A cysteine on a loop at the tip of a helix is the most distinctive residue of this site on the sulfurtransferase TusA, a small protein that relays sulfur to partner proteins. The binder facing it is an antibody Fv, with a heavy chain and a light chain.

Target sequence: MRDFDLEIDARGLLCPLPVLRLRKRIADLAPGQVACLIADDPAAHVDVPHFCAEAGYTFEGSDDQDDGTAFFVRRG

Starting design: VH: QVQLVQSGAEVKKPGASVKVSCKASGYTFTLYIMHWVRQAPGQGLEWMGRIIPLVGVAKYAPRLQDRVTMTRDTSTSTVYMELSSLRSEDTAVYYCARDNPFSMDYWGQGTTVTVSS VL: DVVMTQSPLSLPVTLGQPASISCKSSQSLMSEEGENLLNWFQQRPGQSPRRLIYWASKLDSGVPDRFSGSGSGTDFTLKISRVEAEDVGVYYCMQDLTFPRTFGQGTRLEIK

Folding the sequences together gives this model.
Amino acid sequence: MRDFDLEIDARGLLCPLPVLRLRKRIADLAPGQVACLIADDPAAHVDVPHFCAEAGYTFEGSDDQDDGTAFFVRRG
Amino acid sequence: QVQLVQSGAEVKKPGASVKVSCKASGYTFTLYIMHWVRQAPGQGLEWMGRIIPLVGVAKYAPRLQDRVTMTRDTSTSTVYMELSSLRSEDTAVYYCARDNPFSMDYWGQGTTVTVSS
Amino acid sequence: DVVMTQSPLSLPVTLGQPASISCKSSQSLMSEEGENLLNWFQQRPGQSPRRLIYWASKLDSGVPDRFSGSGSGTDFTLKISRVEAEDVGVYYCMQDLTFPRTFGQGTRLEIK
Repeated sequence: MRDFDLEIDARGLLCPLPVLRLRKRIADLAPGQVACLIADDPAAHVDVPHFCAEAGYTFEGSDDQDDGTAFFVRRG
Repeated sequence: QVQLVQSGAEVKKPGASVKVSCKASGYTFTLYIMHWVRQAPGQGLEWMGRIIPLVGVAKYAPRLQDRVTMTRDTSTSTVYMELSSLRSEDTAVYYCARDNPFSMDYWGQGTTVTVSS
Repeated sequence: DVVMTQSPLSLPVTLGQPASISCKSSQSLMSEEGENLLNWFQQRPGQSPRRLIYWASKLDSGVPDRFSGSGSGTDFTLKISRVEAEDVGVYYCMQDLTFPRTFGQGTRLEIK
């Protein structure tokens, strides 16, 4: 498990909703802090890196888990 | 230079199937979602479904779910839409459209499918 | 399914004058996070659709700033501040909140 500063649960949400939740919640972090988005929509594998590119944030990878995937995003 | 190039026009009889291809270039194929949208003559747009090429998973409009299949071939950067049990009301232009989380940004040129007896 | 209703369906406009197109949804398009998941597309005669606006008011890259979008919840508007000849075509709204994605029936813009 990678270190993070904020966990965001988006299981059960379908594209584009996990990314919208990520966008809203990560804005509360300071630059350089890390959000962990947990999503089970396979579209998140496409959507999260795109959001990072648009927002100027860093996509730091993902870890699969039994109930979805954890995506790690560093606020820029 | 993003391009989505679709296969050519098709004429089909009722009850047949049609398979339309959409070849992507100018971007990394597996990093985008692909939608299919159709437009009957003189009518508006109807969303048919979408496929996630990275993992090969599709989601279909409920009205078409029993007759539509979407697939992809990552080695050729191509998505396919197959519609079975064709009826005259399936006569339409069929479009592929690339998506990011901000909706469909690039569209193919369209493929005309005509279903007539 | 979410029903999208556009008005007017036919919109003749004098060149250089403003145009306004309404789109109403059968349920709110606002996410829990406050974004309105409403998109606008333009289809010029004989062409594929082109995205103009996403999330109700965000202008797509390369779209002239005479286009703007507004609205919230169930009521949305596309405006063109000064209509040009290249703006002739059919305009569609689409909701992106839930599946299936659904379009309005289209608004045909013509120069009179």

Residues are numbered sequentially along each chain, not by an antibody scheme. Every structure and effect on binding here is a computed prediction, plausible perhaps, but never measured.

## Heavy-chain 52 and light-chain 33

The first variant puts aspartate in place of heavy-chain Ile52, which rests on the target's Pro42 and Ala43, and arginine in place of light-chain Glu33, which lies against the target's Leu20 and Lys24 and forms a salt bridge with Arg21.

Compared with the starting design, the pair produces far looser predicted binding, with no reliable docking position. Charging a nonpolar contact and facing arginine with arginine could each be responsible.

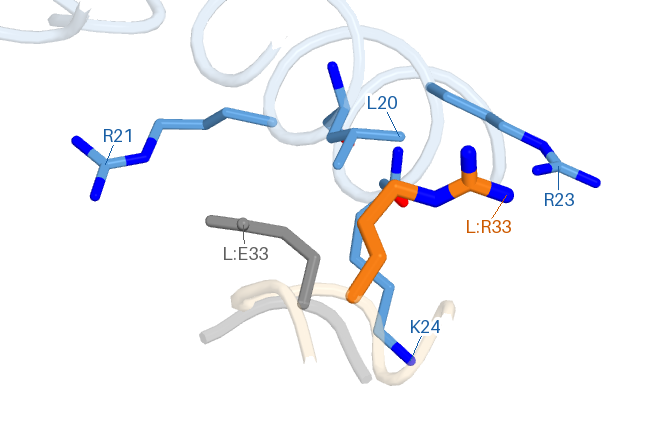
Arginine in place of light-chain Glu33, overlaid on the earlier pose, with the old side chain gray, the new one orange, and target Leu20, Arg21, Arg23 and Lys24 blue. Only one of the repeated predictions is pictured each time, with dashes for its possible hydrogen bonds; the discussion ignores those that don't recur across predictions.

## Two substitutions in each chain

The heavy chain takes lysine in place of Leu31, which has a backbone hydrogen bond to target His50, and phenylalanine in place of Val55, which grazes target Pro42. The light chain takes valine in place of Leu29, which has no lasting contact, and aspartate in place of Ser31, which brushes target Leu17 and Leu20.

Bottom line on these four: much poorer predicted binding. The complex is too uncertain to reveal which substitution matters.

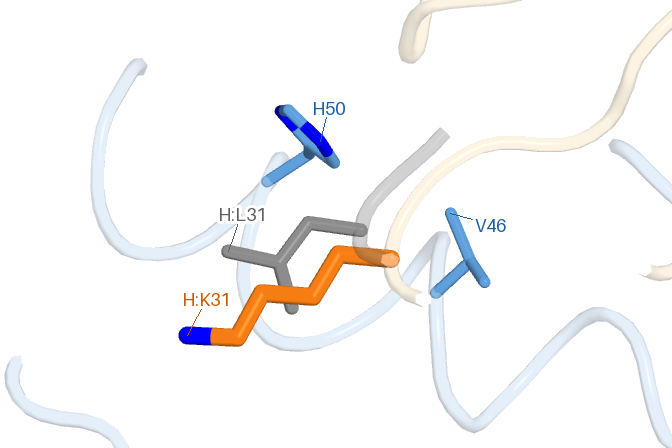
Lysine in place of heavy-chain Leu31, overlaid on the earlier pose beside target Val46 and His50.

## Heavy-chain 32

Asparagine goes in place of heavy-chain Tyr32, which leans on target His50. The change seems to do essentially nothing to predicted binding, and tyrosine stays.

Asparagine only skims target Val46. Elsewhere, light-chain Leu97 gains target Leu17 while several contacts drop away, including the salt bridge from light-chain Glu35 to target Arg23. The tyrosine ring appears dispensable.

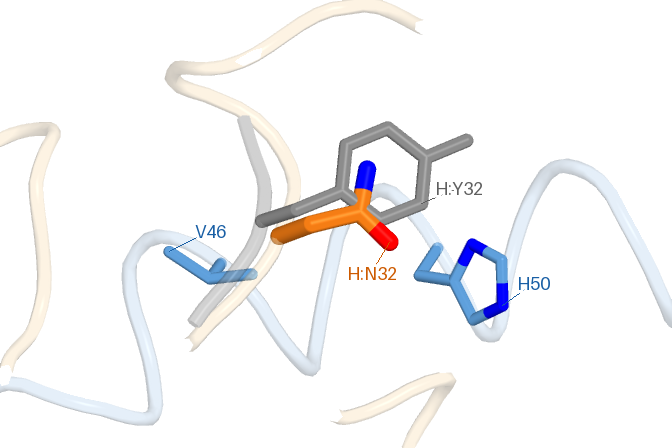
Asparagine in place of heavy-chain Tyr32, with target Val46 and His50.

## Heavy-chain 52 and light-chain 99

This variant has arginine in place of heavy-chain Ile52, the contact for target Pro42 and Ala43, and leucine in place of light-chain Phe99, which sits against target Leu14. Compared with the start, it is expected to bind far more loosely.

No convincing complex emerges. Arginine may be too long and polar for that compact patch, though losing the aromatic ring could also contribute.

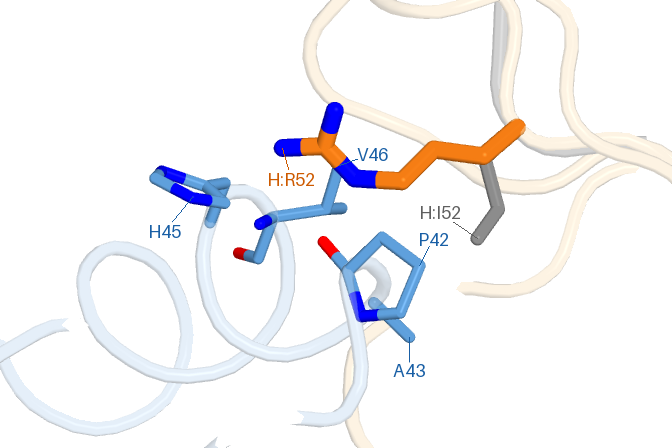
Arginine in place of heavy-chain Ile52, overlaid on the earlier pose near target Pro42, Ala43, His45 and Val46.

## Heavy-chain 101

In the third heavy-chain binding loop, leucine goes in place of Pro101, which touches target Asp47 and His50. The verdict is improved predicted binding, making this the best design so far.

Leucine keeps target Asp47 and reaches Val19 and Phe51, although the loop's contact with His50 thins. The likely benefit is a hydrophobic side chain that spans nonpolar residues on two target helices.

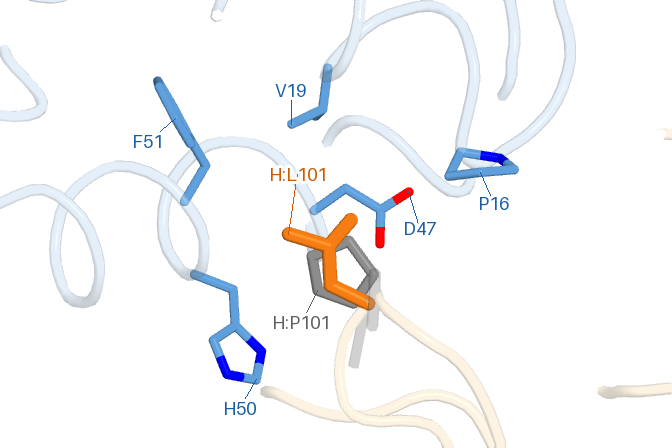
Leucine in place of heavy-chain Pro101, with target Pro16, Val19, Asp47, His50 and Phe51.

## Heavy-chain 100 and 102

On either side of that leucine come threonine in place of heavy-chain Asn100 and tyrosine in place of Phe102. The old residues now only graze target His50 and Glu54, respectively. The change seems to help modelled binding, and both substitutions carry forward.

Threonine settles against target His50, while tyrosine lies against Glu54 and hydrogen-bonds to it. A hydroxyl suits that carboxylate, but either substitution could supply the gain.

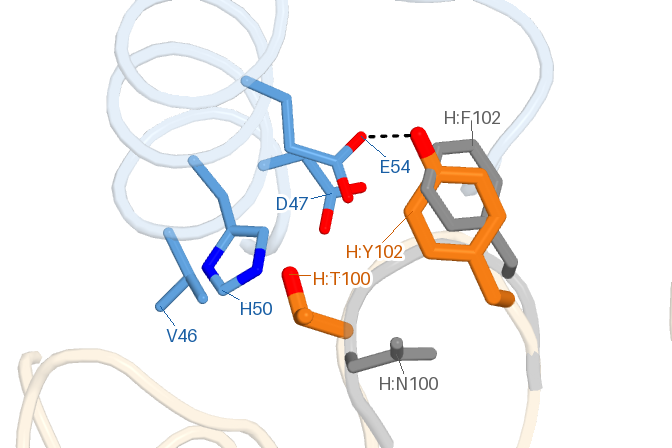
Threonine and tyrosine in place of heavy-chain Asn100 and Phe102, with target Val46, Asp47, His50 and Glu54.

## Heavy-chain 101 and light-chain 55

Tyrosine goes in place of heavy-chain Leu101, which contacts target Val19, Asp47 and Phe51, and methionine in place of light-chain Trp55, which rests on target Leu20. Against the best design so far, this produces looser predicted binding.

Methionine keeps its partner, and the new tyrosine adds target Pro16 and His50 plus a hydrogen bond to Glu54. However, heavy-chain Tyr102 switches its own bond from target Glu54 to Arg23. The tyrosines may compete, or tryptophan's broad face may be missed.

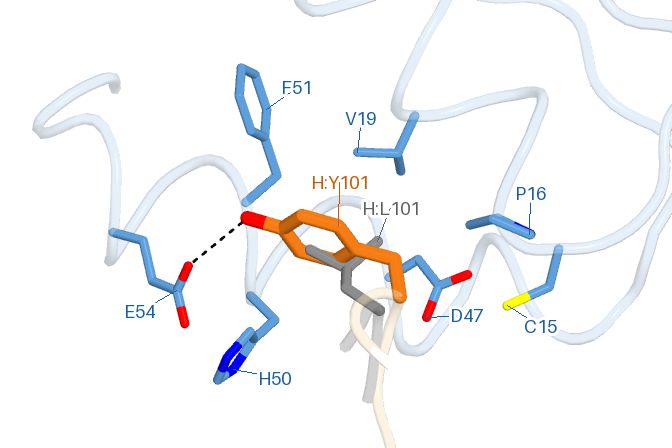
Tyrosine in place of heavy-chain Leu101, with target residues including Pro16, Val19, Phe51 and Glu54.

## Heavy-chain 100 to 102 and light-chain 33

The heavy chain gets asparagine in place of Thr100, phenylalanine in place of Leu101 and phenylalanine in place of Tyr102, a stretch covering target Val19, Asp47, His50, Phe51 and Glu54. Tyrosine also goes in place of light-chain Glu33, the partner of target Arg21. Bottom line on this set: much poorer computed binding.

Heavy-chain Phe101 meets target Pro16, Val19, Asp47 and His50, and heavy-chain Asn100 makes a backbone hydrogen bond to that histidine. But the hydrogen bond to target Glu54 disappears, and light-chain Tyr33 offers Arg21 a hydrogen bond instead of a salt bridge. Those polar losses are plausible causes, though none is isolated.

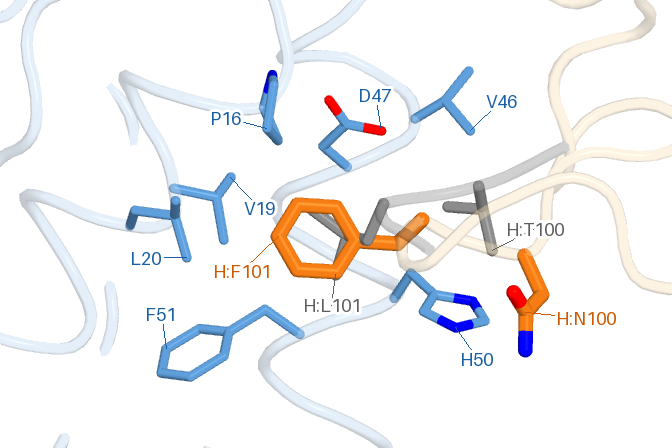
Phenylalanine and asparagine in place of heavy-chain Leu101 and Thr100, with target residues including Pro16, Val19, Asp47 and His50.

## Light-chain 33 and 101

Arginine goes in place of light-chain Glu33, which pairs with target Arg21, and glutamate in place of light-chain Arg101, which hydrogen-bonds to the backbone of the target's cysteine, Cys15. The swap seems to hurt predicted binding badly.

The antibody no longer docks convincingly. Its net charge is unchanged, so placement probably matters: arginine would face a basic helix, and glutamate cannot replace a hydrogen bond donor.

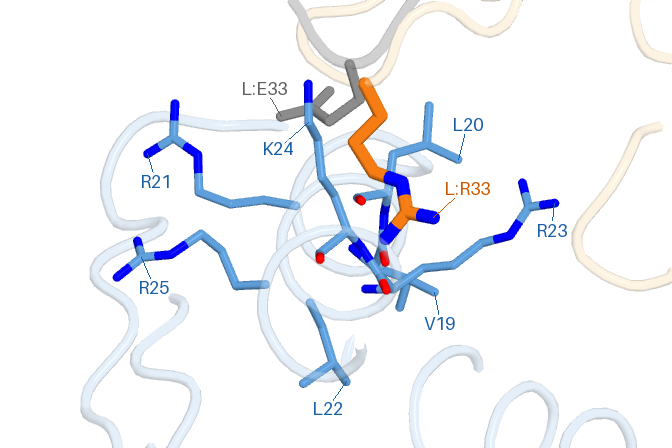
Arginine in place of light-chain Glu33, overlaid on the earlier pose beside target Val19 through Arg25.

## Light-chain 59 and 96

Next come arginine in place of light-chain Leu59, which has no consistent target contact, and leucine in place of light-chain Asp96, which brushes target Pro16. Together they produce tighter predicted binding than the best design so far, and both are kept.

The arginine stays off the target and the leucine only skims its Cys15 and Pro16, but heavy-chain Leu101 now rests on that proline. Removing a charge beside a nonpolar patch may help, although these modest shifts leave the explanation open.

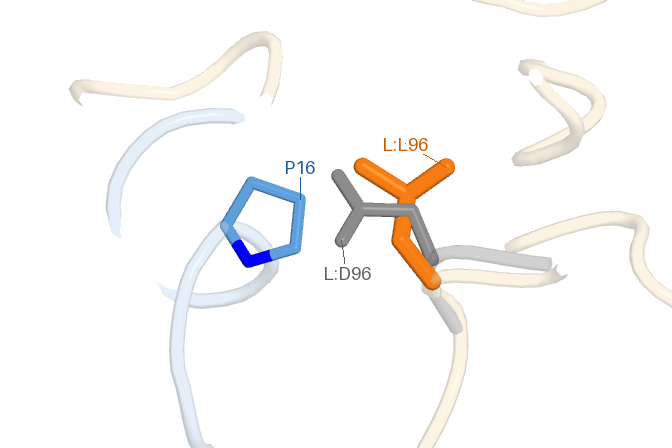
Leucine in place of light-chain Asp96, with target Pro16.

## Heavy-chain 100 and light-chain 31

Asparagine goes in place of heavy-chain Thr100, which now hydrogen-bonds to target Asp47 as well as touching His50. Aspartate goes in place of light-chain Ser31, at the fringe of target Leu17 and Leu20. The upshot is poorer predicted binding.

Asparagine loses the hydrogen bond and hardly reaches the histidine. Aspartate moves onto target Leu20, while light-chain Glu33 loses both that contact and its salt bridge to target Arg21. Either disruption might outweigh the contacts gained elsewhere.

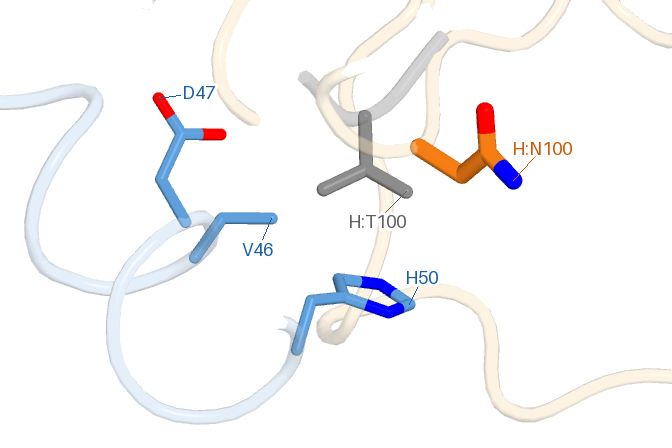
Asparagine in place of heavy-chain Thr100, with target Val46, Asp47 and His50.

## Heavy-chain 103

Glycine goes in place of heavy-chain Ser103, which makes no regular contact with the target. The change seems to leave computed binding about where it was, so serine stays.

Glycine makes no steady contact either, and heavy-chain Tyr32 returning to target His50 brings no evident benefit.

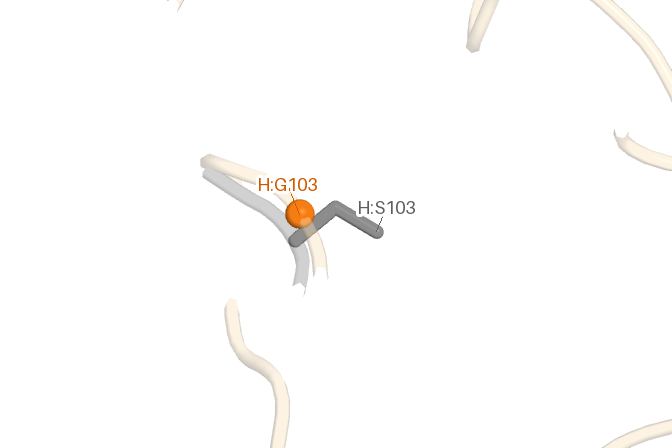
Glycine in place of heavy-chain Ser103, with no target residue near enough to show.

## Heavy-chain 31, 52, 99 and 101

The heavy chain takes aspartate in place of Leu31, now just grazing target Val46, and valine in place of Ile52, on target Pro42 and Ala43. It also takes alanine in place of Asp99, which lacks a stable contact, and phenylalanine in place of Leu101, nestled among target Pro16, Val19, Asp47, His50 and Phe51. The set produces tighter modelled binding and becomes the best design so far.

Valine and phenylalanine keep their predecessors' partners, and heavy-chain Asp31 makes a backbone hydrogen bond to target His50. Heavy-chain Tyr32, Val55 and Lys59 gain target His50, His45 and Leu14, respectively. The ring may fill its hollow more fully, but the credit cannot be divided. Its earlier poor showing probably reflects the residues around it.

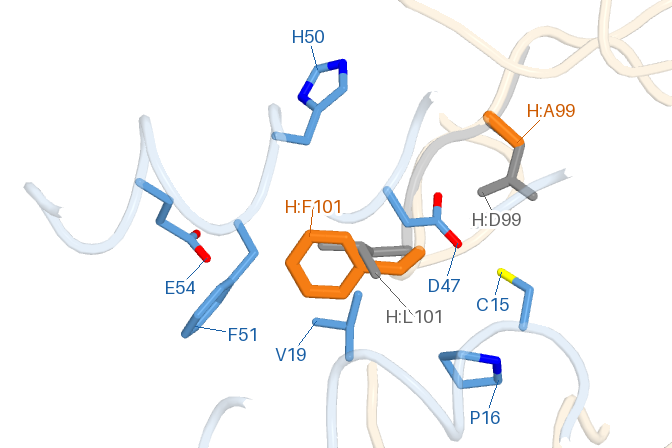
Phenylalanine and alanine in place of heavy-chain Leu101 and Asp99, with target residues including Pro16, Val19, Asp47, His50 and Phe51.

## Heavy-chain 52 and light-chain 101

Methionine goes in place of heavy-chain Val52, on target Pro42 and Ala43, and isoleucine in place of light-chain Arg101, which holds the backbone of target Cys15. Bottom line on the pair: much poorer predicted binding.

Isoleucine loses touch with the target. Methionine keeps both partners, but heavy-chain Ile33 and Lys59 slip off target Ala43 and Leu14, even as light-chain Leu96 and Leu97 gain contacts. The missing hydrogen bond is a likely cause, and methionine's length may add to it.

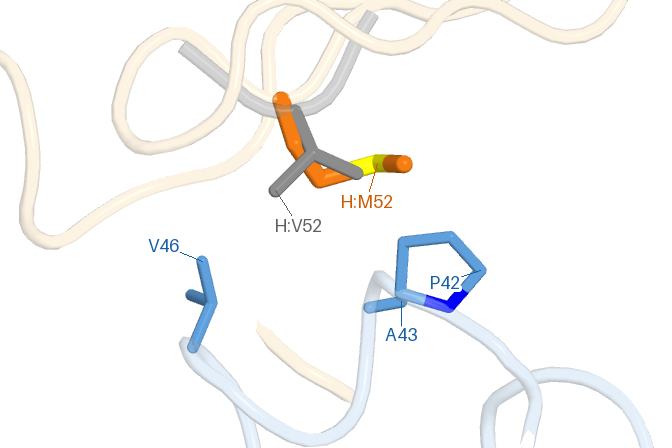
Methionine in place of heavy-chain Val52, with target Pro42, Ala43 and Val46.

## Heavy-chain 57

Alanine goes in place of heavy-chain Val57, which lies against target Pro42. The change seems to make no real difference to predicted binding, and valine stays. Alanine still reaches the proline, so a methyl group is apparently enough.

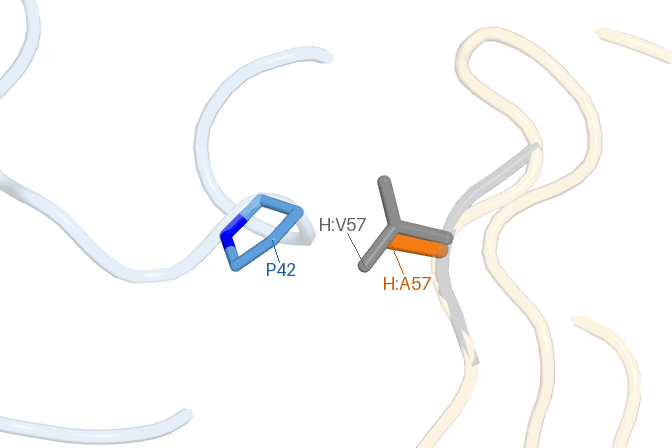
Alanine in place of heavy-chain Val57, with target Pro42.

## What TusA wants from a binder

The overall best design carries heavy-chain Asp31, Val52, Ala99, Thr100, Phe101 and Tyr102, with light-chain Arg59 and Leu96. It is predicted to bind far better than the start, through a confidently modelled interface.

Final design: VH: QVQLVQSGAEVKKPGASVKVSCKASGYTFTDYIMHWVRQAPGQGLEWMGRIVPLVGVAKYAPRLQDRVTMTRDTSTSTVYMELSSLRSEDTAVYYCARATFYSMDYWGQGTTVTVSS VL: DVVMTQSPLSLPVTLGQPASISCKSSQSLMSEEGENLLNWFQQRPGQSPRRLIYWASKRDSGVPDRFSGSGSGTDFTLKISRVEAEDVGVYYCMQLLTFPRTFGQGTRLEIK

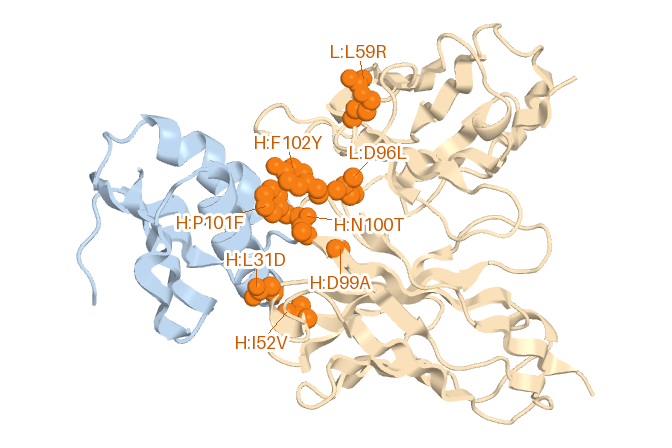
The final complex, with the target pale blue, the binder pale orange and side chains that differ from the start as orange spheres.

The predictions favor leucine or phenylalanine at heavy-chain 101, reaching toward target Pro16, Val19 and Phe51. Leucine there is the only gain traced to a single substitution, so the other preferences are more tentative. Beside it, they favor heavy-chain Thr100 and a Tyr102 that hydrogen-bonds to target Glu54. Heavy-chain 52 does best as valine or isoleucine against target Pro42 and Ala43, while heavy-chain 32, 57 and 103 tolerate smaller residues.

Around this core, the favored designs keep light-chain Glu32, Glu33 and Glu35 opposite target Arg21 and Arg23, and light-chain Arg101 on the backbone of target Cys15. Light-chain Trp55 and Phe99 cover target Leu20 and Leu14, and heavy-chain Arg50, never varied, pairs with target Asp41. The predictions argue against charged or long side chains at heavy-chain 52, aspartate at light-chain 31, and giving up either the acid at light-chain 33 or the hydrogen bond donor at light-chain 101.